Fitting a minibinder to a DUF4279 domain

The site on this target, a DUF4279 domain-containing protein from Pseudomonadota, poses a problem of mixed chemistry. Its strands and loops place arginines, aspartates, small polar groups and aromatic rings close together. A binder has to cover the rings while finding partners for the charged and polar groups it shields from water.

Target sequence: MTCILRASGKHFDVDDFISKSSLITSSLWRKGEKRFPNSRTNETTNQASGIRIVASEADFSELSRQIEDVIAFLRQHLDAIKMLTAFHGVEGAVLDFGAELHPPGWASFTFPTELLALAGATGVSLCVSVYPSDPEDDTDVQAVGT

Starting binder, 80 residues: GKSLFERLEEAVEEEDPEKVEEVLERADDRYGDNPDDTSEEGVFMRQILAKMDRGLPPTDLEHIKAMVNSEKYLLRRKRQ

A model of the two together, with the target as the first chain:
């Protein structure tokens, strides 16, 4: 699940929001709960509450598809997302896109005006997480040495 | 033997979110309270832990896998 809408805040009552919304959340976390719930020894706790909603399942090699999916997602859930971003205790909401980068080249990412308009209308920020890496095909087992 | 980074790599390759959580908990214990640690593993693990604070759960294997693969690339580049 590669493009995620996430919203959070220190005073955000996630259970109250979920009880009032038709949005399907993929996961949530609550302030004061253990950050590592299965740990017997690490007692750190979440400093804020939040929710995560899947906006696209397209992978990081397919940023254009993530964008298309997100436009459709924002159109379909416009009023619900506006309610989320205006909900009491929500300090921010972000669409987190993922993008591969294959050095030594450079890349440019263009966000269509419709995405910008929908993000603005719903009060959502755009974030791109960029991951430089090698192509996965550098292990050519059929290379012939003579 | 295996480093926490190697264990994290194994956990994401196995698609085991509970094992990922265990490794990240160990990383928090070792590096989370030690901000002056400039080791490559310490810097990397603190970056993941910071992304978790912004809402990345240990079960989001795709982002974690991408971070692991990117670190492997960056470490290999340093050796060249």
């Amino acid at each position: 699940m590669t493009c995620i809408l996430r919203a959070s805040g220190k005073h955000f009552d996630v259970d109250d929001f979920i009880s009032k919304s038709s949005l399907i959340t993929s996961s949530l976390w609550r302030k004061g709960e253990k950050r590592f719930p299965n740990s017997r020894t690490n007692e750190t706790t979440n400093q804020a509450s939040g929710i995560r909603i899947v906006a696209s399942e397209a992978d990081f090699s397919e940023l254009s598809r993530q964008i298309e999916d997100v436009i459709a997602f924002l159109r379909q859930h416009l009023d619900a997302i506006k309610m989320l971003t205006a909900f009491h205790g929500v300090e921010g909401a972000v669409l987190d896109f993922g993008a591969e980068l294959h050095p030594p080249g450079w890349a440019s990412f263009t966000f269509p005006t419709e995405l910008l308009a929908l993000a603005g209308a719903t009060g959502v920020s755009l974030c791109v997480s960029v991951y430089p890496s090698d192509p996965e095909d550098d292990t050519d087992v059929q290379a012939v040495g003579t | 033997g295996k480093s926490l980074f190697e264990r994290l790599e194994e956990a994401v390759e196995e698609e085991d979110p509970e094992k990922v959580e265990e490794v990240l908990e160990r990383a928090d214990d070792r590096y989370g309270d030690n901000p002056d640690d400039t080791s490559e593993e310490g810097v990397f693990m603190r970056q993941i832990l910071a992304k978790m604070d912004r809402g990345l759960p240990p079960t989001d294997l795709e982002h974690i896998k991408a971070m692991v693969n990117s670190e492997k690339y960056l470490l290999r580049r340093k050796r060249q």

At the start, binder helix 2 lies against the target loop running from R35 to N42. The end of helix 3 and the loop after it face target R6, R35 and R52, while helix 4 runs past target F60, Y131 and P132.

All structures and outcomes here are computed, so each change in binding is a prediction and not a measurement. Every mutation is in the binder, and each variant is compared with the working design, the best so far.

1. What does Y73->K do in helix 4? Result: it is predicted to destabilize the complex. The tyrosine rests against target P103, P132 and S133, whereas lysine turns to form a salt bridge with target D134. Binder H63 and S70 also lose hydrogen bonds to the target backbone. An exposed ion pair seems poor payment for uncovering two prolines, so Y73 stays.

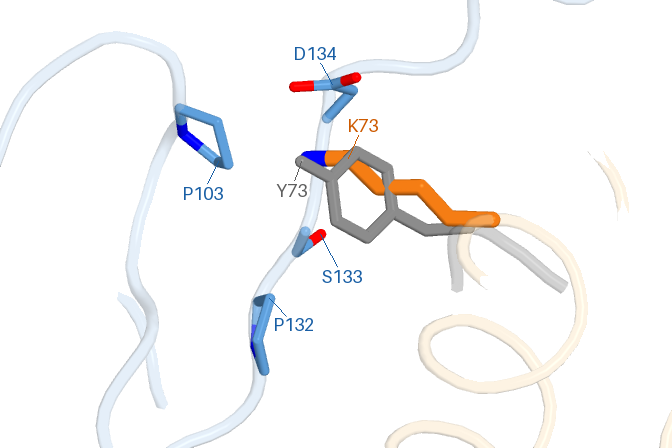
Y73->K beside target P103, P132, S133 and D134, with the old side chain gray, the new one orange and target residues blue. Only one of the repeated predictions is pictured each time, with dashes for its possible hydrogen bonds; the description keeps to bonds found in a majority of the models.

2. How does S70->F fare, one turn earlier in that helix? Result: this variant is predicted to diminish binding. Serine fits against target Y131 and P132 and hydrogen-bonds to the P132 backbone. With phenylalanine, no reliable arrangement of the complex emerges. The ring cannot make that bond and may be too large, but there are no new contacts to inspect. S70 is kept.

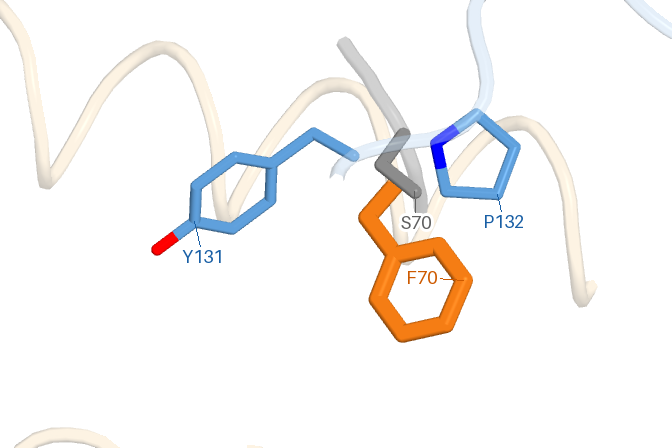
S70->F with target Y131 and P132.

3. What about S70->Y, a ring with a hydroxyl? Result: it too is predicted to diminish binding, and is dropped. Again the binder's placement is uncertain. Tyrosine holds its hydroxyl much farther from the helix than serine does, so it probably cannot take over the bond to target P132. Both results suggest a tight space.

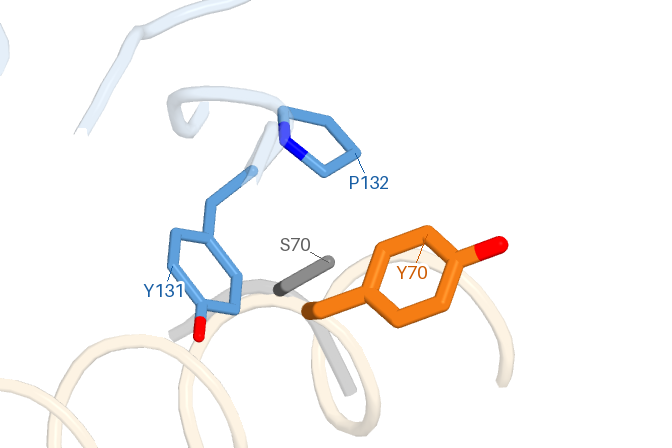
S70->Y with target Y131 and P132.

4. Does D60->E, a longer acid in helix 4, change anything? Result: predicted binding is essentially unchanged. Aspartate forms a salt bridge with target R52, while glutamate lies against target M1 instead. The new contact may offset the lost one, and the working design keeps D60.

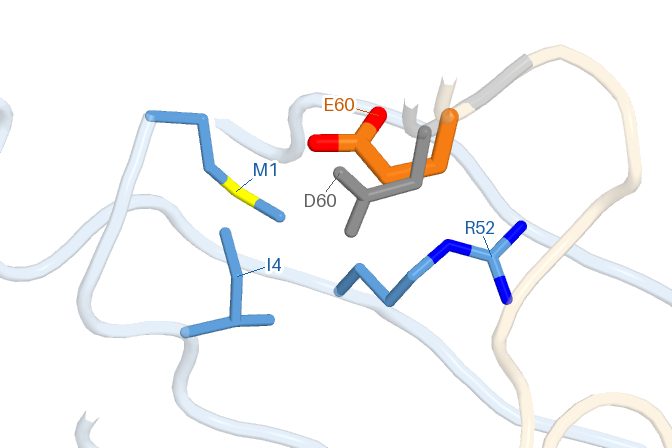
D60->E with target M1, I4 and R52.

5. What follows from E9->A + R54->D, in helix 1 and the loop after helix 3? Result: the pair is predicted to stabilize the complex. R54 bonds to target R6 through its backbone, but brings two positive charges together. D54 replaces that repulsion with a salt bridge. Position 9 has no lasting target contact in either form, so the charge reversal is the likelier cause, although it is not tested alone. Both mutations enter the working design.

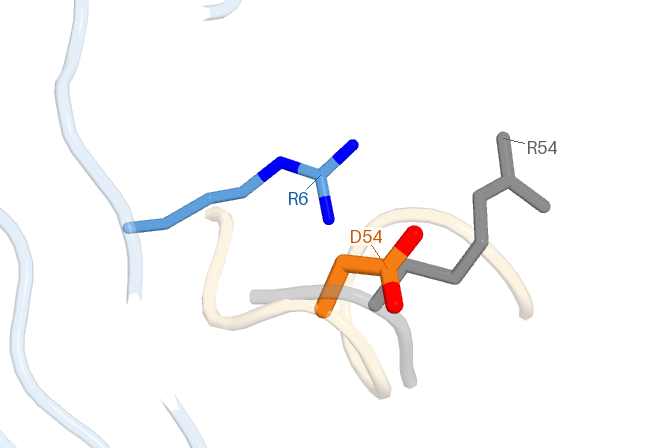
R54->D with target R6.

6. How does helix 2 respond to L24->R? Result: the mutation is predicted to destabilize the complex. Leucine only grazes target F36. Arginine makes fuller contact with the ring, but carries its charge close to target R35, and binder L49 loses its backbone hydrogen bond to that same residue. Repulsion plausibly outweighs the added contact. L24 remains.

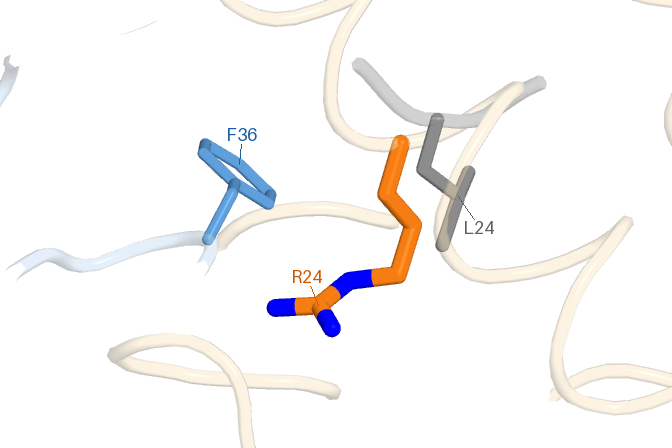
L24->R with target F36.

7. What happens with H63->Y + S70->A + Y73->L, all in helix 4? Result: together they are predicted to diminish binding. Position 63 trades contacts with target M1, T2 and F60 for hydrogen bonds to target S129 and Y131. Alanine at 70 still meets target Y131 but cannot bond to the P132 backbone. Leucine at 73 covers target P103, P132 and S133 without reaching D134. The loss cannot be assigned to one mutation, and none is kept.

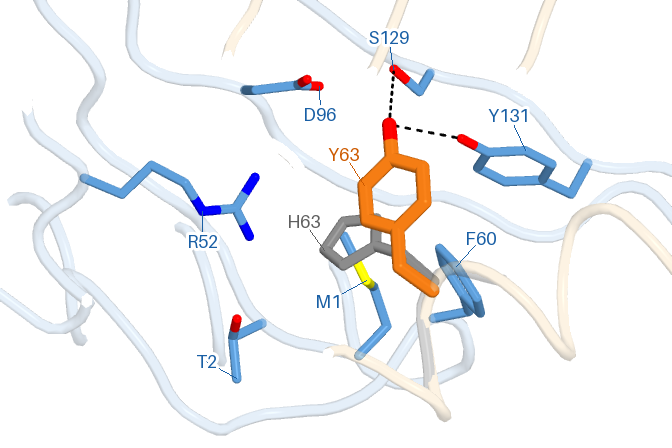
H63->Y among target M1, T2, F60, S129 and Y131.

8. What is the effect of N69->K in helix 4? Result: it is predicted to boost binding. Asparagine has no consistent partner on the target. The longer, positive lysine forms salt bridges with target E100 and D138 and lies along S133 and D137. Unlike the lysine at 73, it reaches the acidic patch without giving up an existing contact, which may explain the difference. K69 is carried forward.

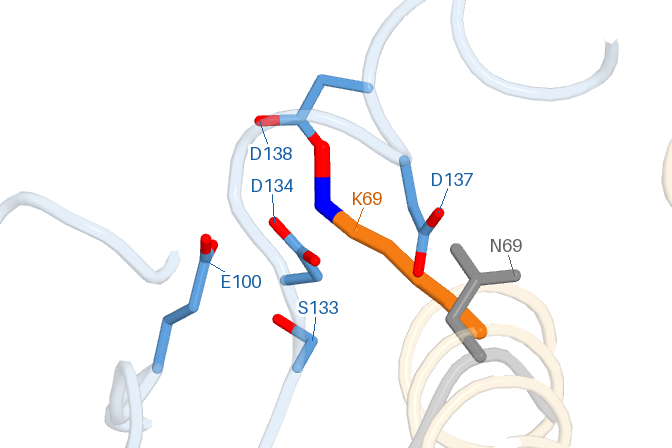
N69->K with target E100, S133, D137 and D138.

9. Where does D29->H, in helix 2, lead? Result: this change is predicted to destabilize the complex. Aspartate hydrogen-bonds to target N42, while histidine merely brushes it, and binder H63 also loses its hold on target T2. The short carboxylate appears better placed to accept a bond from the asparagine amide, so D29 is retained.

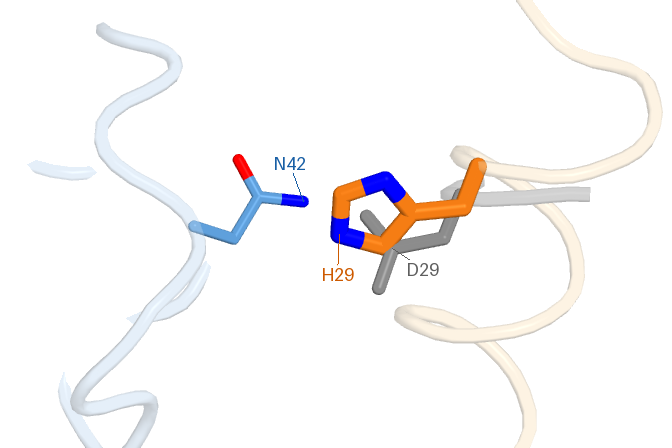
D29->H with target N42.

10. Does T59->D matter in helix 4? Result: the prediction shows no appreciable change in binding. Neither side chain makes a persistent target contact in this pose, so the new charge presumably has little to act on. T59 stays.

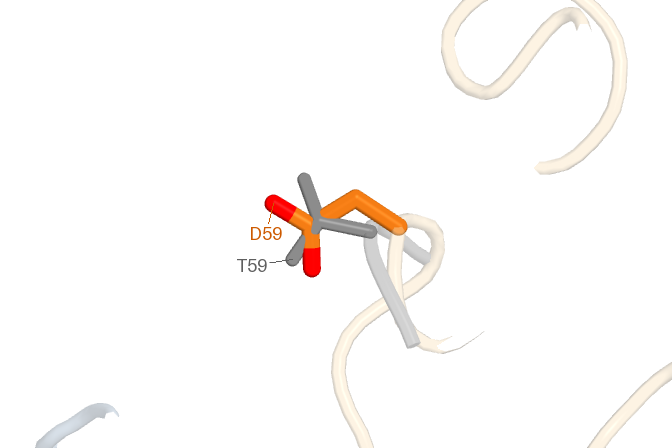
T59->D, with no target residue close enough to draw.

11. How does L56->I + H63->N + K69->D fare, spanning the loop and helix 4? Result: the combination is predicted to diminish binding sharply. Isoleucine, like leucine, only skims target R52. Asparagine loses histidine's hydrogen bond to the target T2 backbone and makes only glancing contacts. Aspartate at 69 forfeits the salt bridges to target E100 and D138. The latter two mutations look costliest, but their shares cannot be separated. The set is discarded.

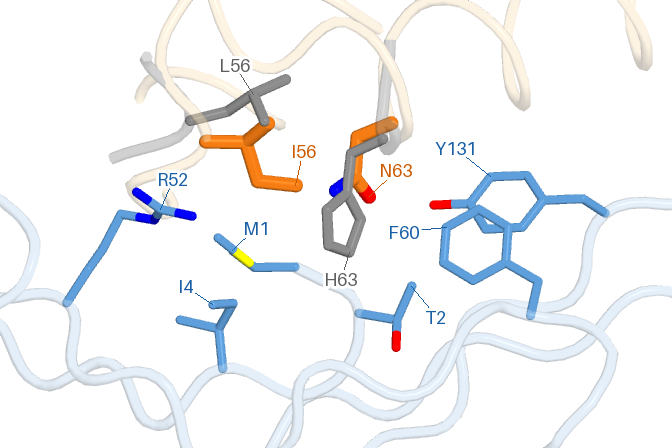
H63->N and L56->I near target M1, T2, R52, F60 and Y131.

12. What comes of L56->F + P57->S + Y73->L, in the loop and helix 4? Result: this set is predicted to stabilize the complex. F56 meets target F36 and makes a backbone-to-backbone hydrogen bond with target R35. S57 keeps proline's contact with target R52 and adds a hydrogen bond to target S27. L73 still covers target P103, P132 and S133. The pose shifts, bringing binder E21 and L24 onto target F36, while binder M52 leaves that ring and binder D28 loses its salt bridge to target R35. Replacing proline may let the loop settle differently, though no mutation is isolated. All three join the working design.

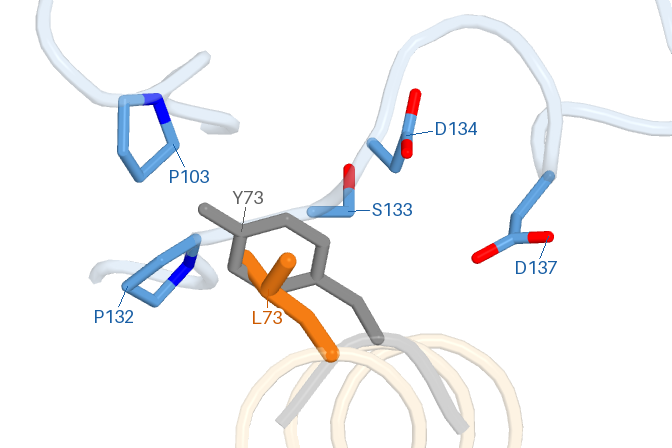
Y73->L with target P103, P132, S133 and D134.

13. What does D28->E + M52->F + D54->R do across helix 2, helix 3 and the loop? Result: the trio is predicted to destabilize the complex. E28 preserves aspartate's contacts, and the backbone bond from binder position 52 moves from target R52 to target R35. In the shifted pose, D54 hydrogen-bonds to the backbone of target Q47 and A48. Arginine loses those bonds and brings like charge near target R52, making it the leading suspect, though unproven. None is adopted.

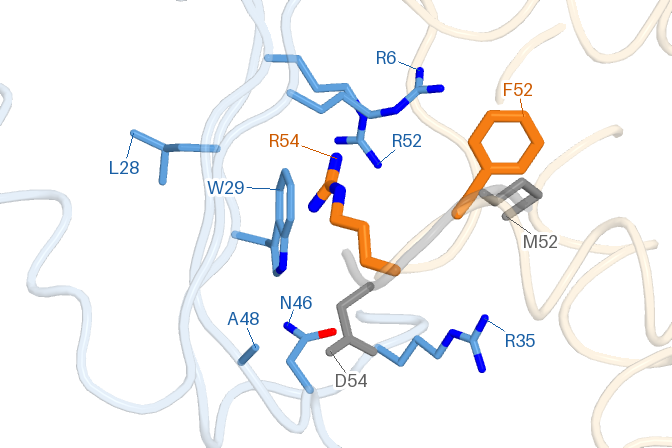
D54->R and M52->F near target W29, R35, N46, A48 and R52.

14. How does T59->D behave on the current working design? Result: this time it is predicted to diminish binding. Threonine now nestles among target M1, I4 and R52 and hydrogen-bonds to target S26. Aspartate keeps the bond and the M1 contact but loses I4 and R52, and binder E21 loosens its grip on target N38. Threonine's methyl group probably suits this partly nonpolar spot, so T59 is kept. The same mutation can act differently once the pose has moved.

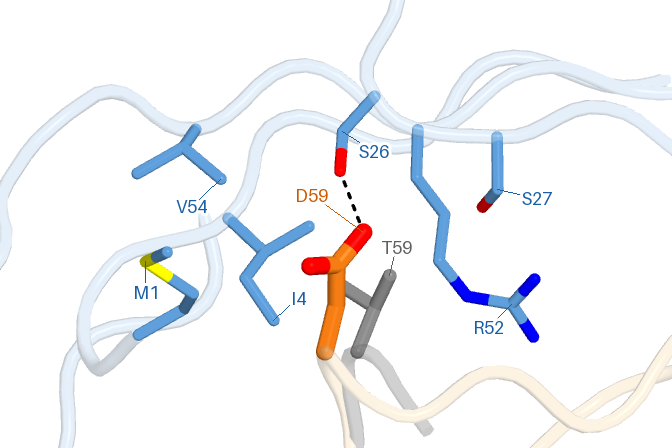
T59->D with target M1, I4, S26 and R52.

15. What about D54->E + L73->Y, in the loop and helix 4? Result: the pair is predicted to destabilize the complex and is set aside. Glutamate keeps the charge but loses the bonds to target Q47, A48 and R52, making only faint contact with target R6 and W29. Tyrosine gains target D134 and gives up P132. Side-chain length may matter at 54, although the second mutation clouds that inference.

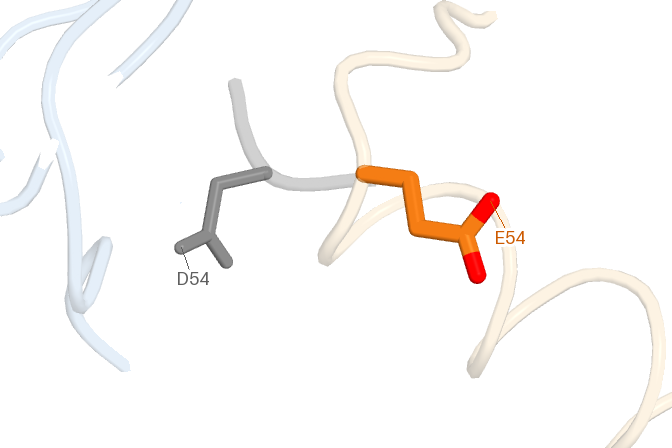
D54->E, with the old binder laid onto the new pose and no target residue close enough to draw.

16. How does helix 4 take A66->P? Result: proline is predicted to destabilize the complex severely. It keeps alanine's contacts with target F60 and Y131 and adds M1, so local contacts do not explain the loss. Proline lacks the backbone NH that a helix needs, and a distortion could account for distant changes: binder S57 loses target S27 and R52, and binder D28 loses its bond to target N42. A66 stays.

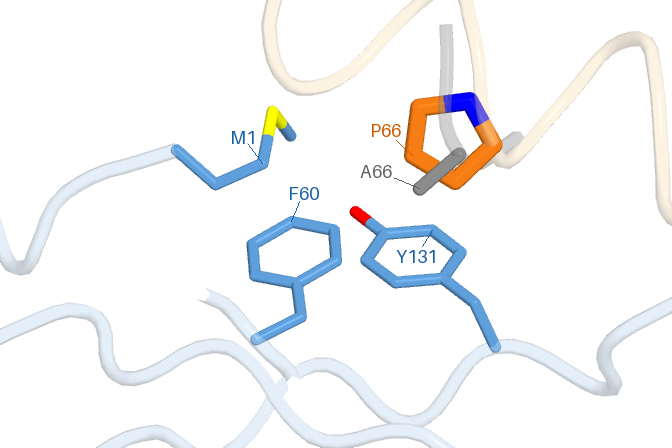
A66->P with target M1, F60 and Y131.

17. What does E25->A do in helix 2? Result: the smaller residue is predicted to boost binding. Alanine gives up glutamate's hydrogen bond to target S39 but still touches target F36 and N42, keeping the backbone bond to N42. Binder D29 gains closer contact with target N42, and binder D54 forms a salt bridge with target R35. Alanine favors helices and avoids shielding a charge from water, either of which might help. A25 is carried forward.

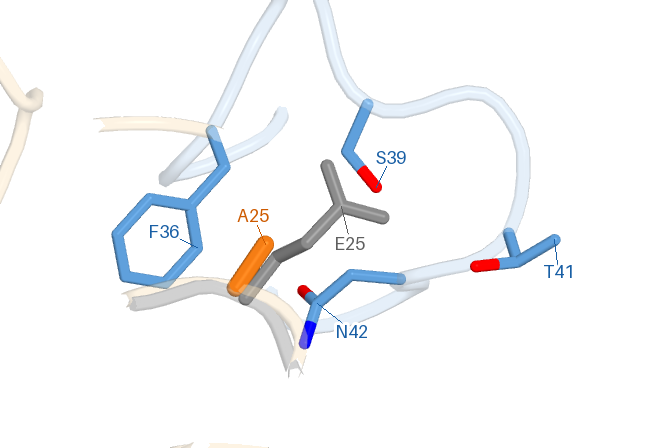
E25->A with target F36, S39 and N42.

18. What does H63->Y do by itself in helix 4? Result: it is predicted to diminish binding. Tyrosine keeps the bond to the target T2 backbone and the contact with F60, and gains target D96 and I4. However, it loses target Y131, and binder T59 loses its contacts with target I4, S26 and R52. The larger ring seems to unseat its neighbor, so H63 remains.

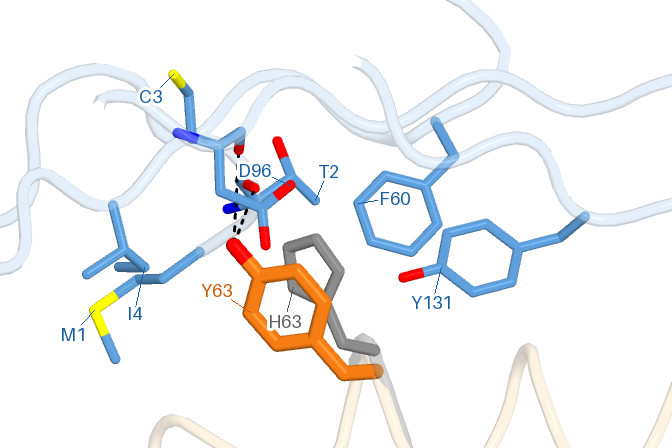
H63->Y with target T2, I4, F60, D96 and Y131.

The best design overall is variant 17, carrying E9->A + E25->A + R54->D + L56->F + P57->S + N69->K + Y73->L. It is predicted to bind far better than the starting design, and its interface is modelled with confidence.

Final binder: GKSLFERLAEAVEEEDPEKVEEVLARADDRYGDNPDDTSEEGVFMRQILAKMDDGFSPTDLEHIKAMVKSEKLLLRRKRQ

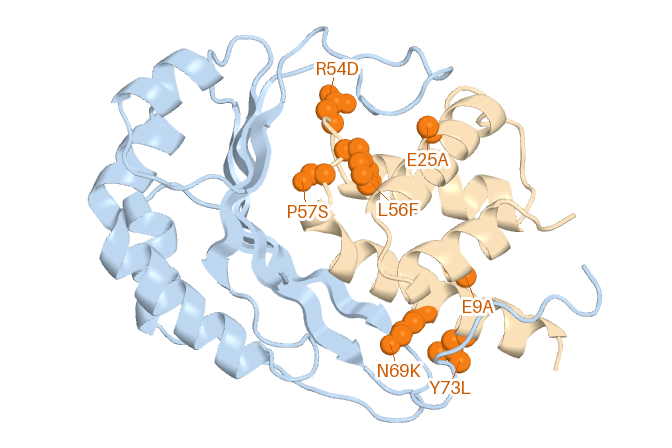
The final complex, with the target pale blue, the binder pale orange and side chains that differ from the start as orange spheres.

What does this target want? Along binder helix 2, the predictions favor nonpolar L24 and small A25 against target F36, with D28 and D29 hydrogen-bonding to target N42. In the loop, they favor a short acid at 54 near target R35, an aromatic ring at 56 against target F36 and a small hydroxyl at 57 for target S27, although these three arrived only in combinations.

In helix 4, the predictions favor T59 beside target I4 and S26, H63 between target T2 and Y131, and compact A66 and S70 along the target's F60, Y131 and P132. Position 73 suits a hydrophobic side chain over the target's prolines. Lysine at 69 is favored when introduced, but its salt bridges are absent from the final model, where binder R76 pairs with target D134 and D137.

The predictions argue against added positive charge near the target's arginines, histidine at 29, acid at 59 in the final pose, tyrosine at 63, proline at 66, aromatic rings at 70 and lysine at 73.